# Refining an antibody against a grape UBN2 domain-containing protein

The target sequence, from Vitis vinifera: MKENETIVEMITRFTDIVNGLKALGKTLKESEKVMKILRSLPSKWHTNVTAIQEAKDLTKLPMEELIGSLMTYEINLTKKL

The starting antibody Fv: VH: QVQLQHSGGGLEQPGGSLRISCAASGFTVTDSSMSWVRQAPGKGLQWVSTIWSSGGSTHYADSVRGRFTVSRDTSKNMVYLQMNSLRVEDTALYYCVKSGLHENFWGQGTLVTVSS VL: DIQMTQSPATLSVSPGETVTLSCRASQSVLLLLAWYRHKAGQAPMILVSGASIRASGAPARFSGSGYGTEFTLTITSLQSEDFAVYYCLQFATSRSTFGQGTKVEVK

In silico complex, binder last:
Amino acid sequence: MKENETIVEMITRFTDIVNGLKALGKTLKESEKVMKILRSLPSKWHTNVTAIQEAKDLTKLPMEELIGSLMTYEINLTKKL
Amino acid sequence: QVQLQHSGGGLEQPGGSLRISCAASGFTVTDSSMSWVRQAPGKGLQWVSTIWSSGGSTHYADSVRGRFTVSRDTSKNMVYLQMNSLRVEDTALYYCVKSGLHENFWGQGTLVTVSS
Amino acid sequence: DIQMTQSPATLSVSPGETVTLSCRASQSVLLLLAWYRHKAGQAPMILVSGASIRASGAPARFSGSGYGTEFTLTITSLQSEDFAVYYCLQFATSRSTFGQGTKVEVK
């Protein structure tokens, strides 16, 4: 994830990449998509990501739950401003 | 408070050029994605262009790609839309938008009319 | 581009009613969907973002739900300012797209 990138911009960039791979005949598994998003998070999120990885089976983490959590995080960042 | 103030609209001929502007206050234009959205008379909303906060990458609807350029000037805290090779179908009210998950801020809009 | 299809195109209802508007995406947009109310002569107002997160300043009578390709906006106890056109917007890709709109009008 780029240093000044918002979480929404990162998810949008991720979606563009996934759609581009699909157009080339490559399809990612859901667990691969989840891991790619987790690894694309800003460094300030990395402590929270480690805790999520230790507390949850990543093969069972639904994409909807992950995206929802990331959106809540971004909202909380904007409220502190 | 966040405010977005439009300027630069008007009447042009097909094939002409026009730059419309959006002055931002209450935030720095590089801190969020900034978008242009338009509404042609009697039509719905259409996304036109976005400049992302990070790296300033730009994205365009197919209908304007190659003709319109979104940019920003951080020293003046401005967002611009340069519209070249104008067509009658570009006639619309153009909104500048500060994007956010919890809040969006919209300017008042500026009218661009393209007619012979 | 992801096509967003709203239904119904027009809805005629009385004040105080509860309505549900629909938005369907041609491919998954995850949770990256917003709802707007657009009253004539005013800038659009965001009501819901992230499919279900009510925007700051949006009245509590608005709620959204959905994931992937199917989304709804529910308006309870319609007020006079709610007779307007409603748009959904996907922002899941770098090329955002609006639905064609649903007009909510007085019966």

The site is mostly helical. Polar Glu9, Thr12, Thr15 and Asp16 lie alongside a hydrophobic patch formed by Val8, Ile11, Ile67, Met71 and Ile75. Antibody residues carry H: or L: for the heavy or light chain and are numbered sequentially along each; target residues have no prefix.

All structures and outcomes here are model predictions, plausible but untested by experiment. Each step is compared with the working design, the best so far.

## 1. Four mutations across both chains

H:Ser53 to Asn, H:Leu101 to Met, L:Gln27 to Val and L:Leu32 to Val are together predicted to diminish binding. H:Asn53 trades a side-chain hydrogen bond with Glu9 for one to the Asn4 backbone, H:Met101 loses Glu74, and L:Leu31 loses Met71. Thinner packing may contribute, but no single cause stands out. The start remains the working design.

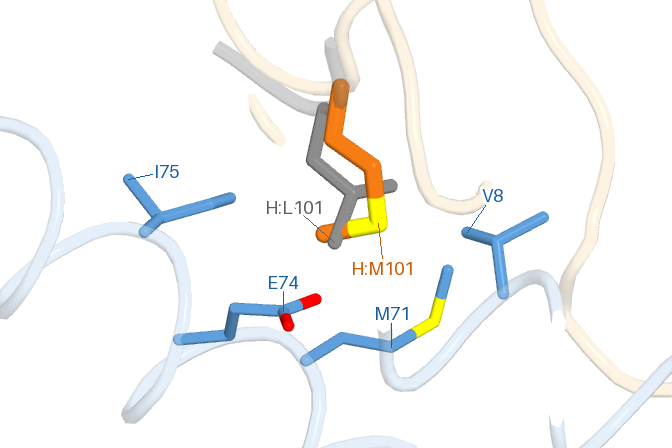
H:Leu101 to Met near Val8, Met71, Glu74 and Ile75, with the old side chain gray, the new orange and target residues blue. Throughout, dashed lines are the polar contacts of just the one model drawn; only those that persist from model to model count as bonds in the text.

## 2. Basic residues in the heavy chain

With H:Ser33 to Arg, H:Trp52 to Arg, H:Ser54 to Lys and L:Leu31 to Ile, predicted binding is far weaker. The model cannot place the antibody reliably. All three original heavy-chain residues contact Glu9, and long basic replacements may crowd it despite their complementary charge. The set is discarded.

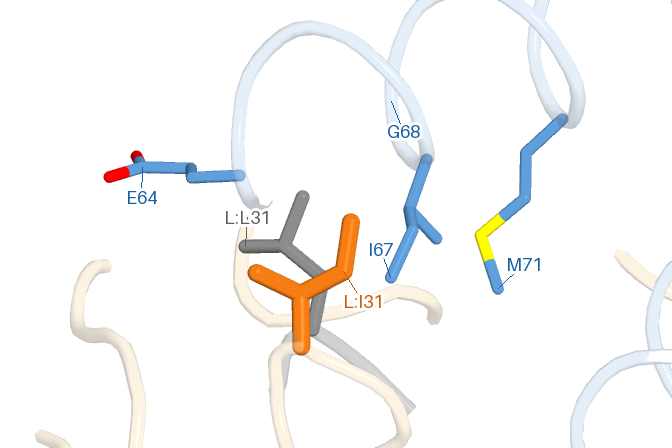
L:Leu31 to Ile beside Glu64, Ile67, Gly68 and Met71.

## 3. Exchanging serine and threonine

H:Ser33 to Thr and L:Thr93 to Ser leave predicted binding about the same. Both preserve a hydroxyl: H:Thr33 still bonds to Glu9, and L:Ser93 stays peripheral, although L:Ala92 loses its backbone bond to Thr15. Neither is kept.

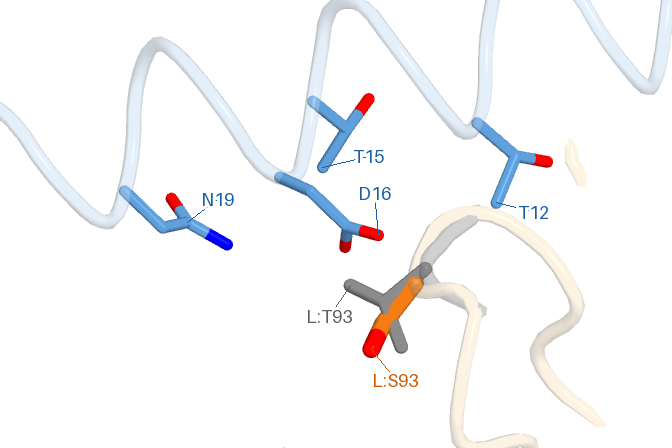
L:Thr93 to Ser near Thr12, Thr15, Asp16 and Asn19.

## 4. An aspartate among the leucines

Combining H:Ser54 to Thr, L:Leu31 to Asp, L:Leu32 to Met and L:Gly50 to Ser is predicted to diminish binding sharply. No dependable pose emerges. Aspartate would put a negative charge beside Glu64 and hydrophobic Ile67 and Met71, a poor chemical match, though the other mutations could also contribute. All are dropped.

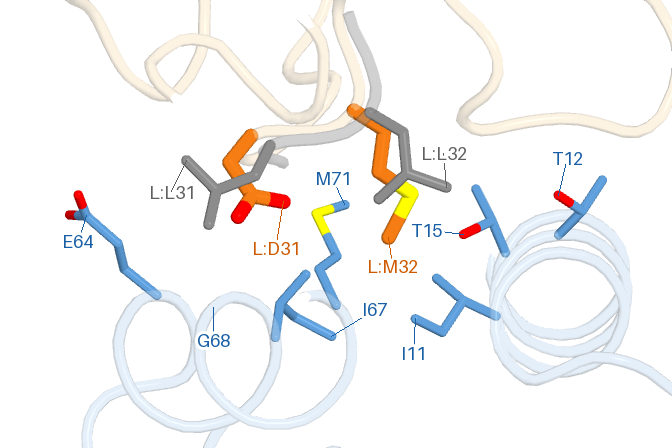
L:Leu32 to Met and L:Leu31 to Asp, overlaid on the earlier pose near Ile11, Glu64, Ile67 and Met71.

## 5. Alanine in CDR-L1

L:Leu30 to Ala alone makes predicted binding weaker. Leucine rests against Ile67, which alanine only grazes, suggesting that this position needs hydrophobic reach. Leucine stays.

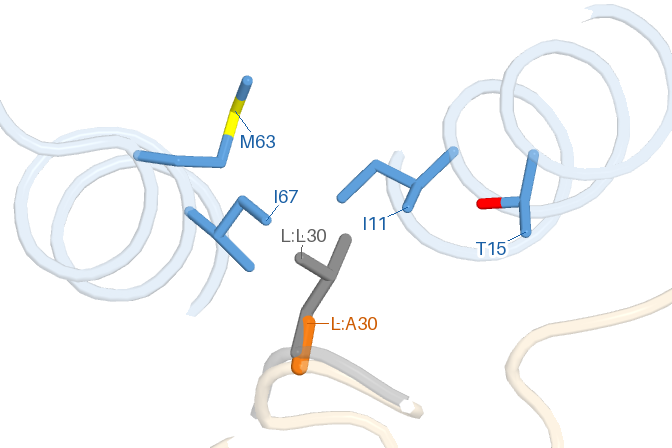
L:Leu30 to Ala near Ile11, Thr15, Met63 and Ile67.

## 6. Changes in all three light-chain loops

Predicted binding is much weaker after L:Leu30 to Ile, L:Leu32 to Phe, L:Gly50 to Ser and L:Thr93 to Ser. The complex is too uncertain to interpret. Phenylalanine might crowd Ile11 and Met71, but this set also shares L:Ser50 with step 4. None is retained.

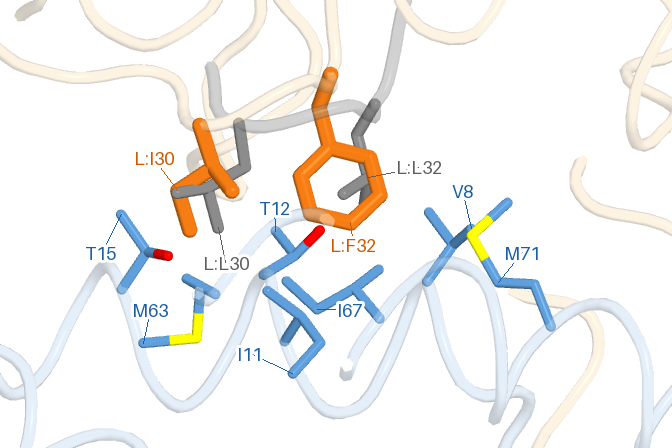
L:Leu32 to Phe and L:Leu30 to Ile near Ile11, Met63, Ile67 and Met71.

## 7. Tyrosine in CDR-L1

L:Leu30 to Tyr is predicted to boost binding. The ring keeps the Ile67 contact and extends to Phe14 and Met63, probably burying more hydrophobic surface. Elsewhere, H:Ser53 gains a hydrogen bond to the Asn4 backbone. This becomes the working design.

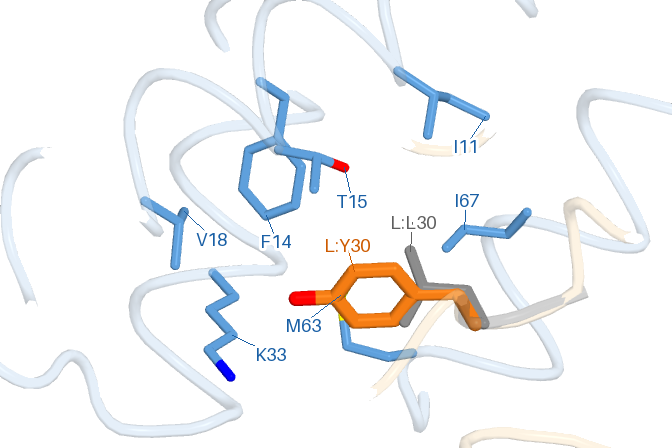
L:Leu30 to Tyr near Phe14, Met63 and Ile67.

## 8. Four light-chain mutations

Together, L:Leu31 to Ile, L:Gly50 to Leu, L:Ile53 to Met and L:Ala92 to Asp make predicted binding far weaker. The model finds no trustworthy arrangement, so the cause is unresolved. Added bulk beside Met71 is one possibility; an acid near the Thr15 and Asp16 stretch is another. The working design stands.

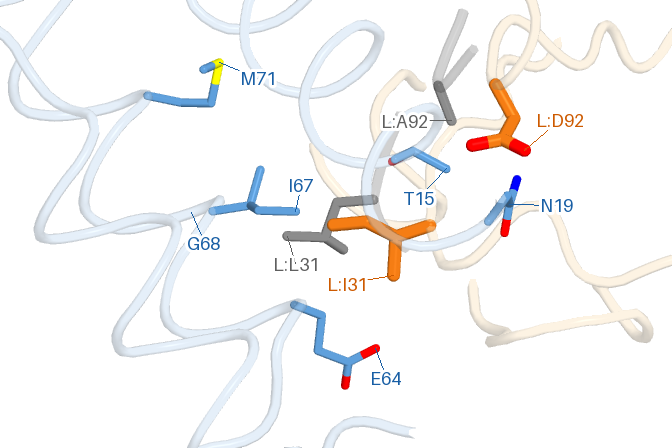
L:Leu31 to Ile and L:Ala92 to Asp near Thr15, Asn19, Glu64, Ile67 and Met71.

## 9. Isoleucine and aspartate in the light chain

L:Leu31 to Ile with L:Phe91 to Asp is predicted to diminish binding greatly. L:Ile31 keeps leucine's partners. L:Asp91 preserves the backbone bond to Thr12 but loses the ring's packing against Val8, while L:Tyr30 loses Phe14. Replacing an aromatic with a charge is a plausible cause, though isoleucine may share responsibility. Both are rejected.

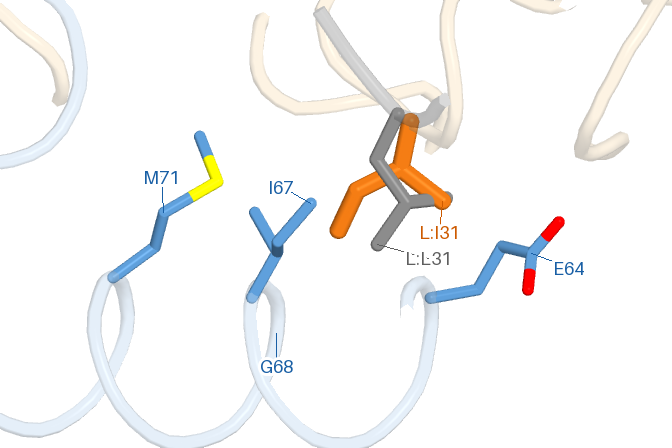
L:Leu31 to Ile against Glu64, Ile67, Gly68 and Met71.

## 10. Glutamate and methionine

Predicted binding is essentially unchanged by H:Ser53 to Glu and L:Leu32 to Met. Flexible methionine adds Val8 to the existing Ile11 and Met71 contacts. H:Glu53 retains only its backbone bond to the like-charged Glu9, and H:Ser33 loses its bond there. Gains and losses may cancel, and the pair is set aside.

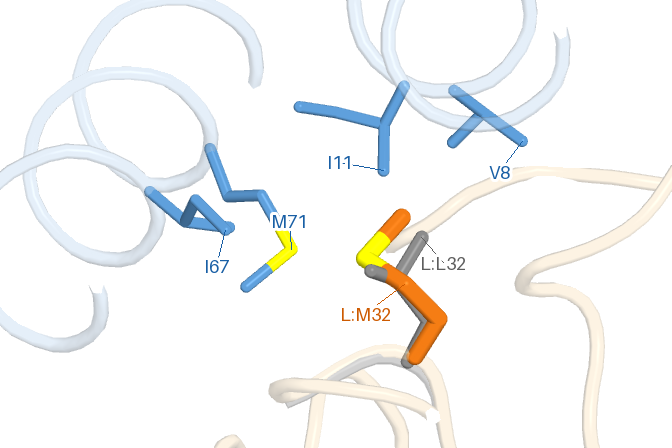
L:Leu32 to Met among Val8, Ile11, Ile67 and Met71.

## 11. Replacing two aromatics

H:Trp52 to Asn and L:Tyr30 to Met have little effect on predicted binding. H:Asn52 keeps Glu9 but loses Thr12 and Arg13, and L:Met30 packs only against Met63. L:Gln27 gains a hydrogen bond to Asn19, but the contacts do not readily explain this tolerance. Both aromatics stay.

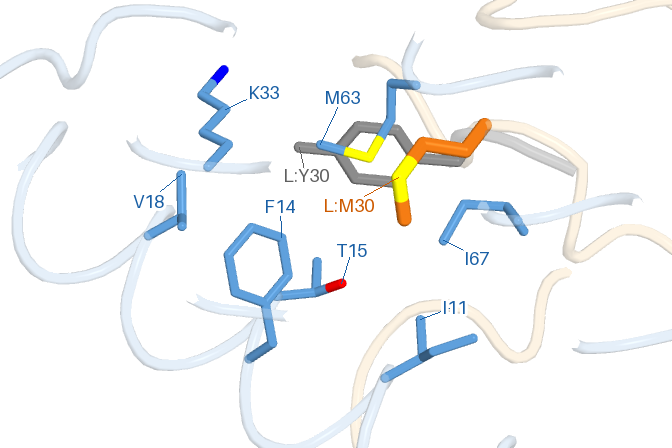
L:Tyr30 to Met near Phe14, Met63 and Ile67.

## 12. Lysine in CDR-L3

With L:Ser94 to Lys, predicted binding holds steady. Serine hydrogen-bonds to Asp16 through both backbone and side chain, whereas lysine simply lies against it. Opposite charges bring no evident gain here, so serine remains.

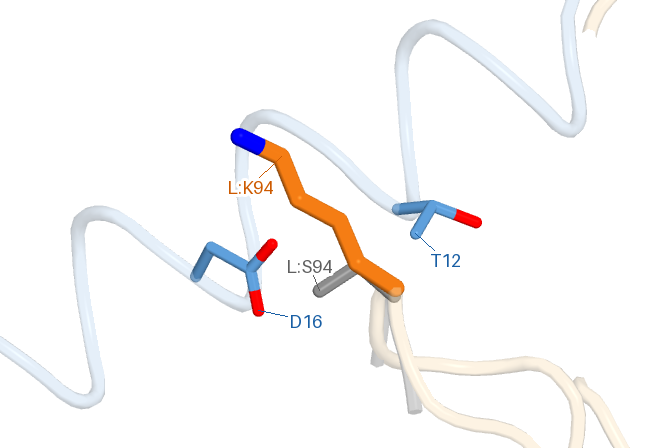
L:Ser94 to Lys beside Thr12 and Asp16.

## 13. Isoleucine in CDR-L2

L:Gly50 to Ile alone makes predicted binding much weaker. Glycine only brushes Met71, while isoleucine packs against Met71 and Ile75. However, L:Leu31 loses Met71 and L:Tyr30 loses Phe14. A side chain here probably disturbs neighboring packing, which could also help explain steps 4, 6 and 8. Glycine is retained.

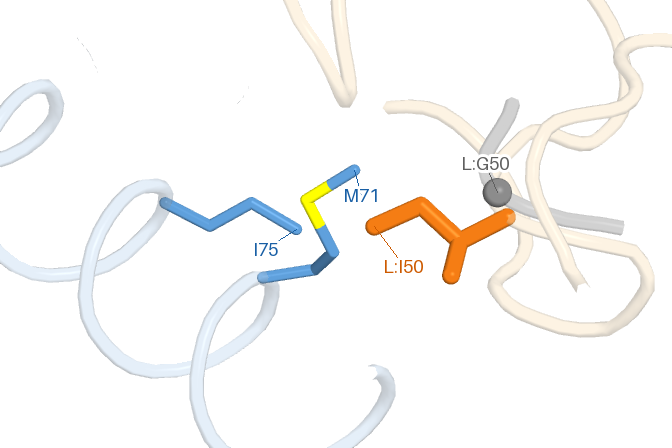
L:Gly50 to Ile beside Met71 and Ile75.

## 14. Proline and methionine

H:His102 to Pro with L:Leu32 to Met yields stronger predicted binding. Proline keeps Ile75, gives up Lys79 and may stiffen CDR-H3. Methionine again reaches Val8, which H:Leu101 releases, and L:Tyr30 adds Thr15. Neither mutation is tested alone, so the credit belongs to the pair. Both join the working design.

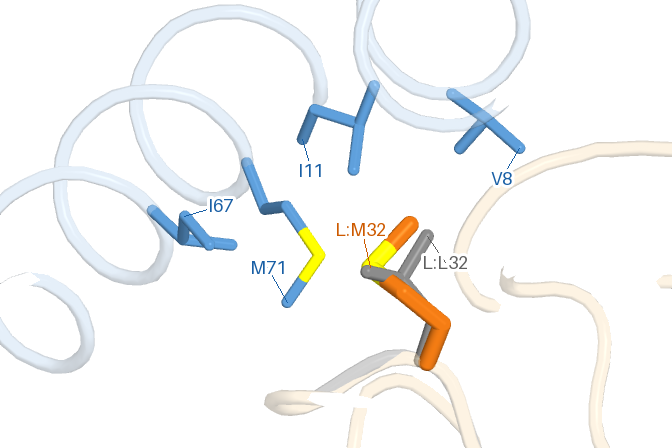
L:Leu32 to Met surrounded by Val8, Ile11, Ile67 and Met71.

## 15. Mutations in CDR-H3, CDR-L2 and CDR-L3

H:Gly100 to Ser, H:Asn104 to Glu, L:Ile53 to Phe and L:Arg95 to Leu are jointly predicted to boost binding. L:Phe53 spans Met71, Thr72 and Ile75, where isoleucine reached only Ile75. H:Ser100 skims Thr78, and the other two make no lasting target contact. H:Leu101 regains Val8, and L:Gln27 bonds to Asn19. Broader aromatic packing is a plausible contributor, but is not isolated. All four carry forward.

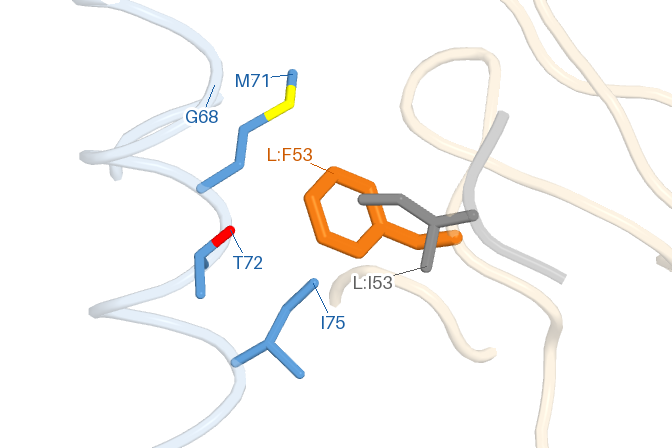
L:Ile53 to Phe near Gly68, Met71, Thr72 and Ile75.

## 16. Threonine and leucine

After H:Ser53 to Thr and L:Gly50 to Leu, predicted binding is far weaker. Threonine preserves both bonds to Glu9. L:Leu50 contacts Met71 and Ile75, but H:Leu101 loses those same residues, suggesting displacement by the added bulk, much as in step 13. Neither mutation is kept.

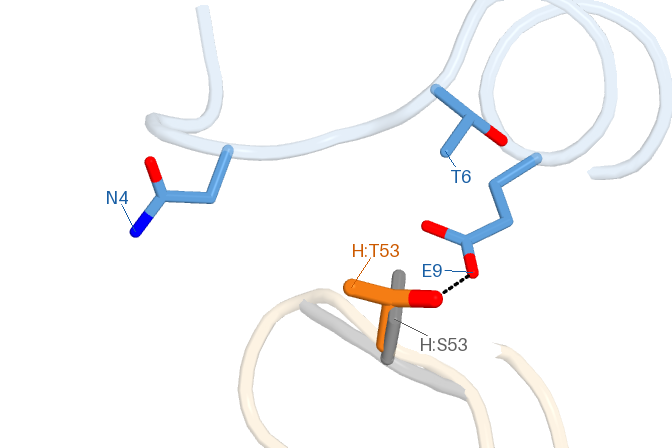
H:Ser53 to Thr near Asn4, Thr6 and Glu9.

## The best design

The design from step 15, carrying the mutations of steps 7, 14 and 15, is best overall, with far stronger predicted binding than the start and a confidently modelled interface.

Its sequence: VH: QVQLQHSGGGLEQPGGSLRISCAASGFTVTDSSMSWVRQAPGKGLQWVSTIWSSGGSTHYADSVRGRFTVSRDTSKNMVYLQMNSLRVEDTALYYCVKSSLPEEFWGQGTLVTVSS VL: DIQMTQSPATLSVSPGETVTLSCRASQSVYLMLAWYRHKAGQAPMILVSGASFRASGAPARFSGSGYGTEFTLTITSLQSEDFAVYYCLQFATSLSTFGQGTKVEVK

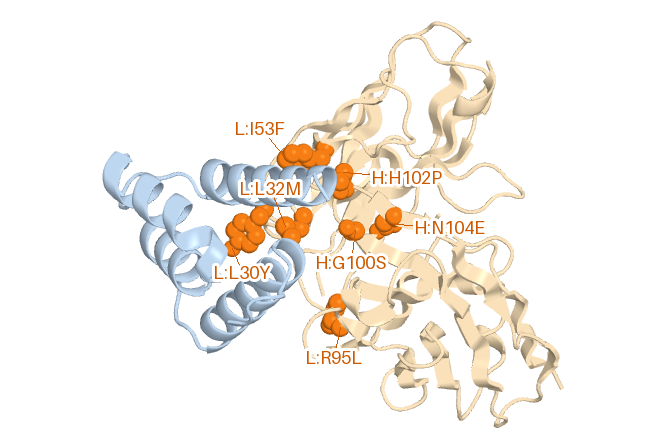
The final complex, with the target pale blue, the antibody pale orange and side chains that differ from the start as orange spheres.

## What this target wants

The predictions favor broad, well-fitted coverage of the hydrophobic patch. L:30 suits a large side chain, such as tyrosine reaching Phe14, Met63 and Ile67. L:Leu31, L:Met32, L:Phe53, L:Phe91, H:Leu101 and H:Pro102 cover the surface formed by Val8, Ile11, Ile67, Met71 and Ile75.

Along the polar edge, the favored design uses H:Ser53 and H:Ser54 to bond to Glu9, L:Ser94 to Asp16, and the L:91 and L:92 backbones to Thr12 and Thr15. H:Trp52 adds packing, although it appears replaceable.

The predictions argue most clearly against replacing L:Gly50 or shrinking L:30 to alanine. Evidence from combined mutations also cautions against replacing L:Leu31, putting aspartate at L:91 or L:92, and clustering long basic residues around Glu9. A new contact seems most useful when it leaves its neighbors' packing intact.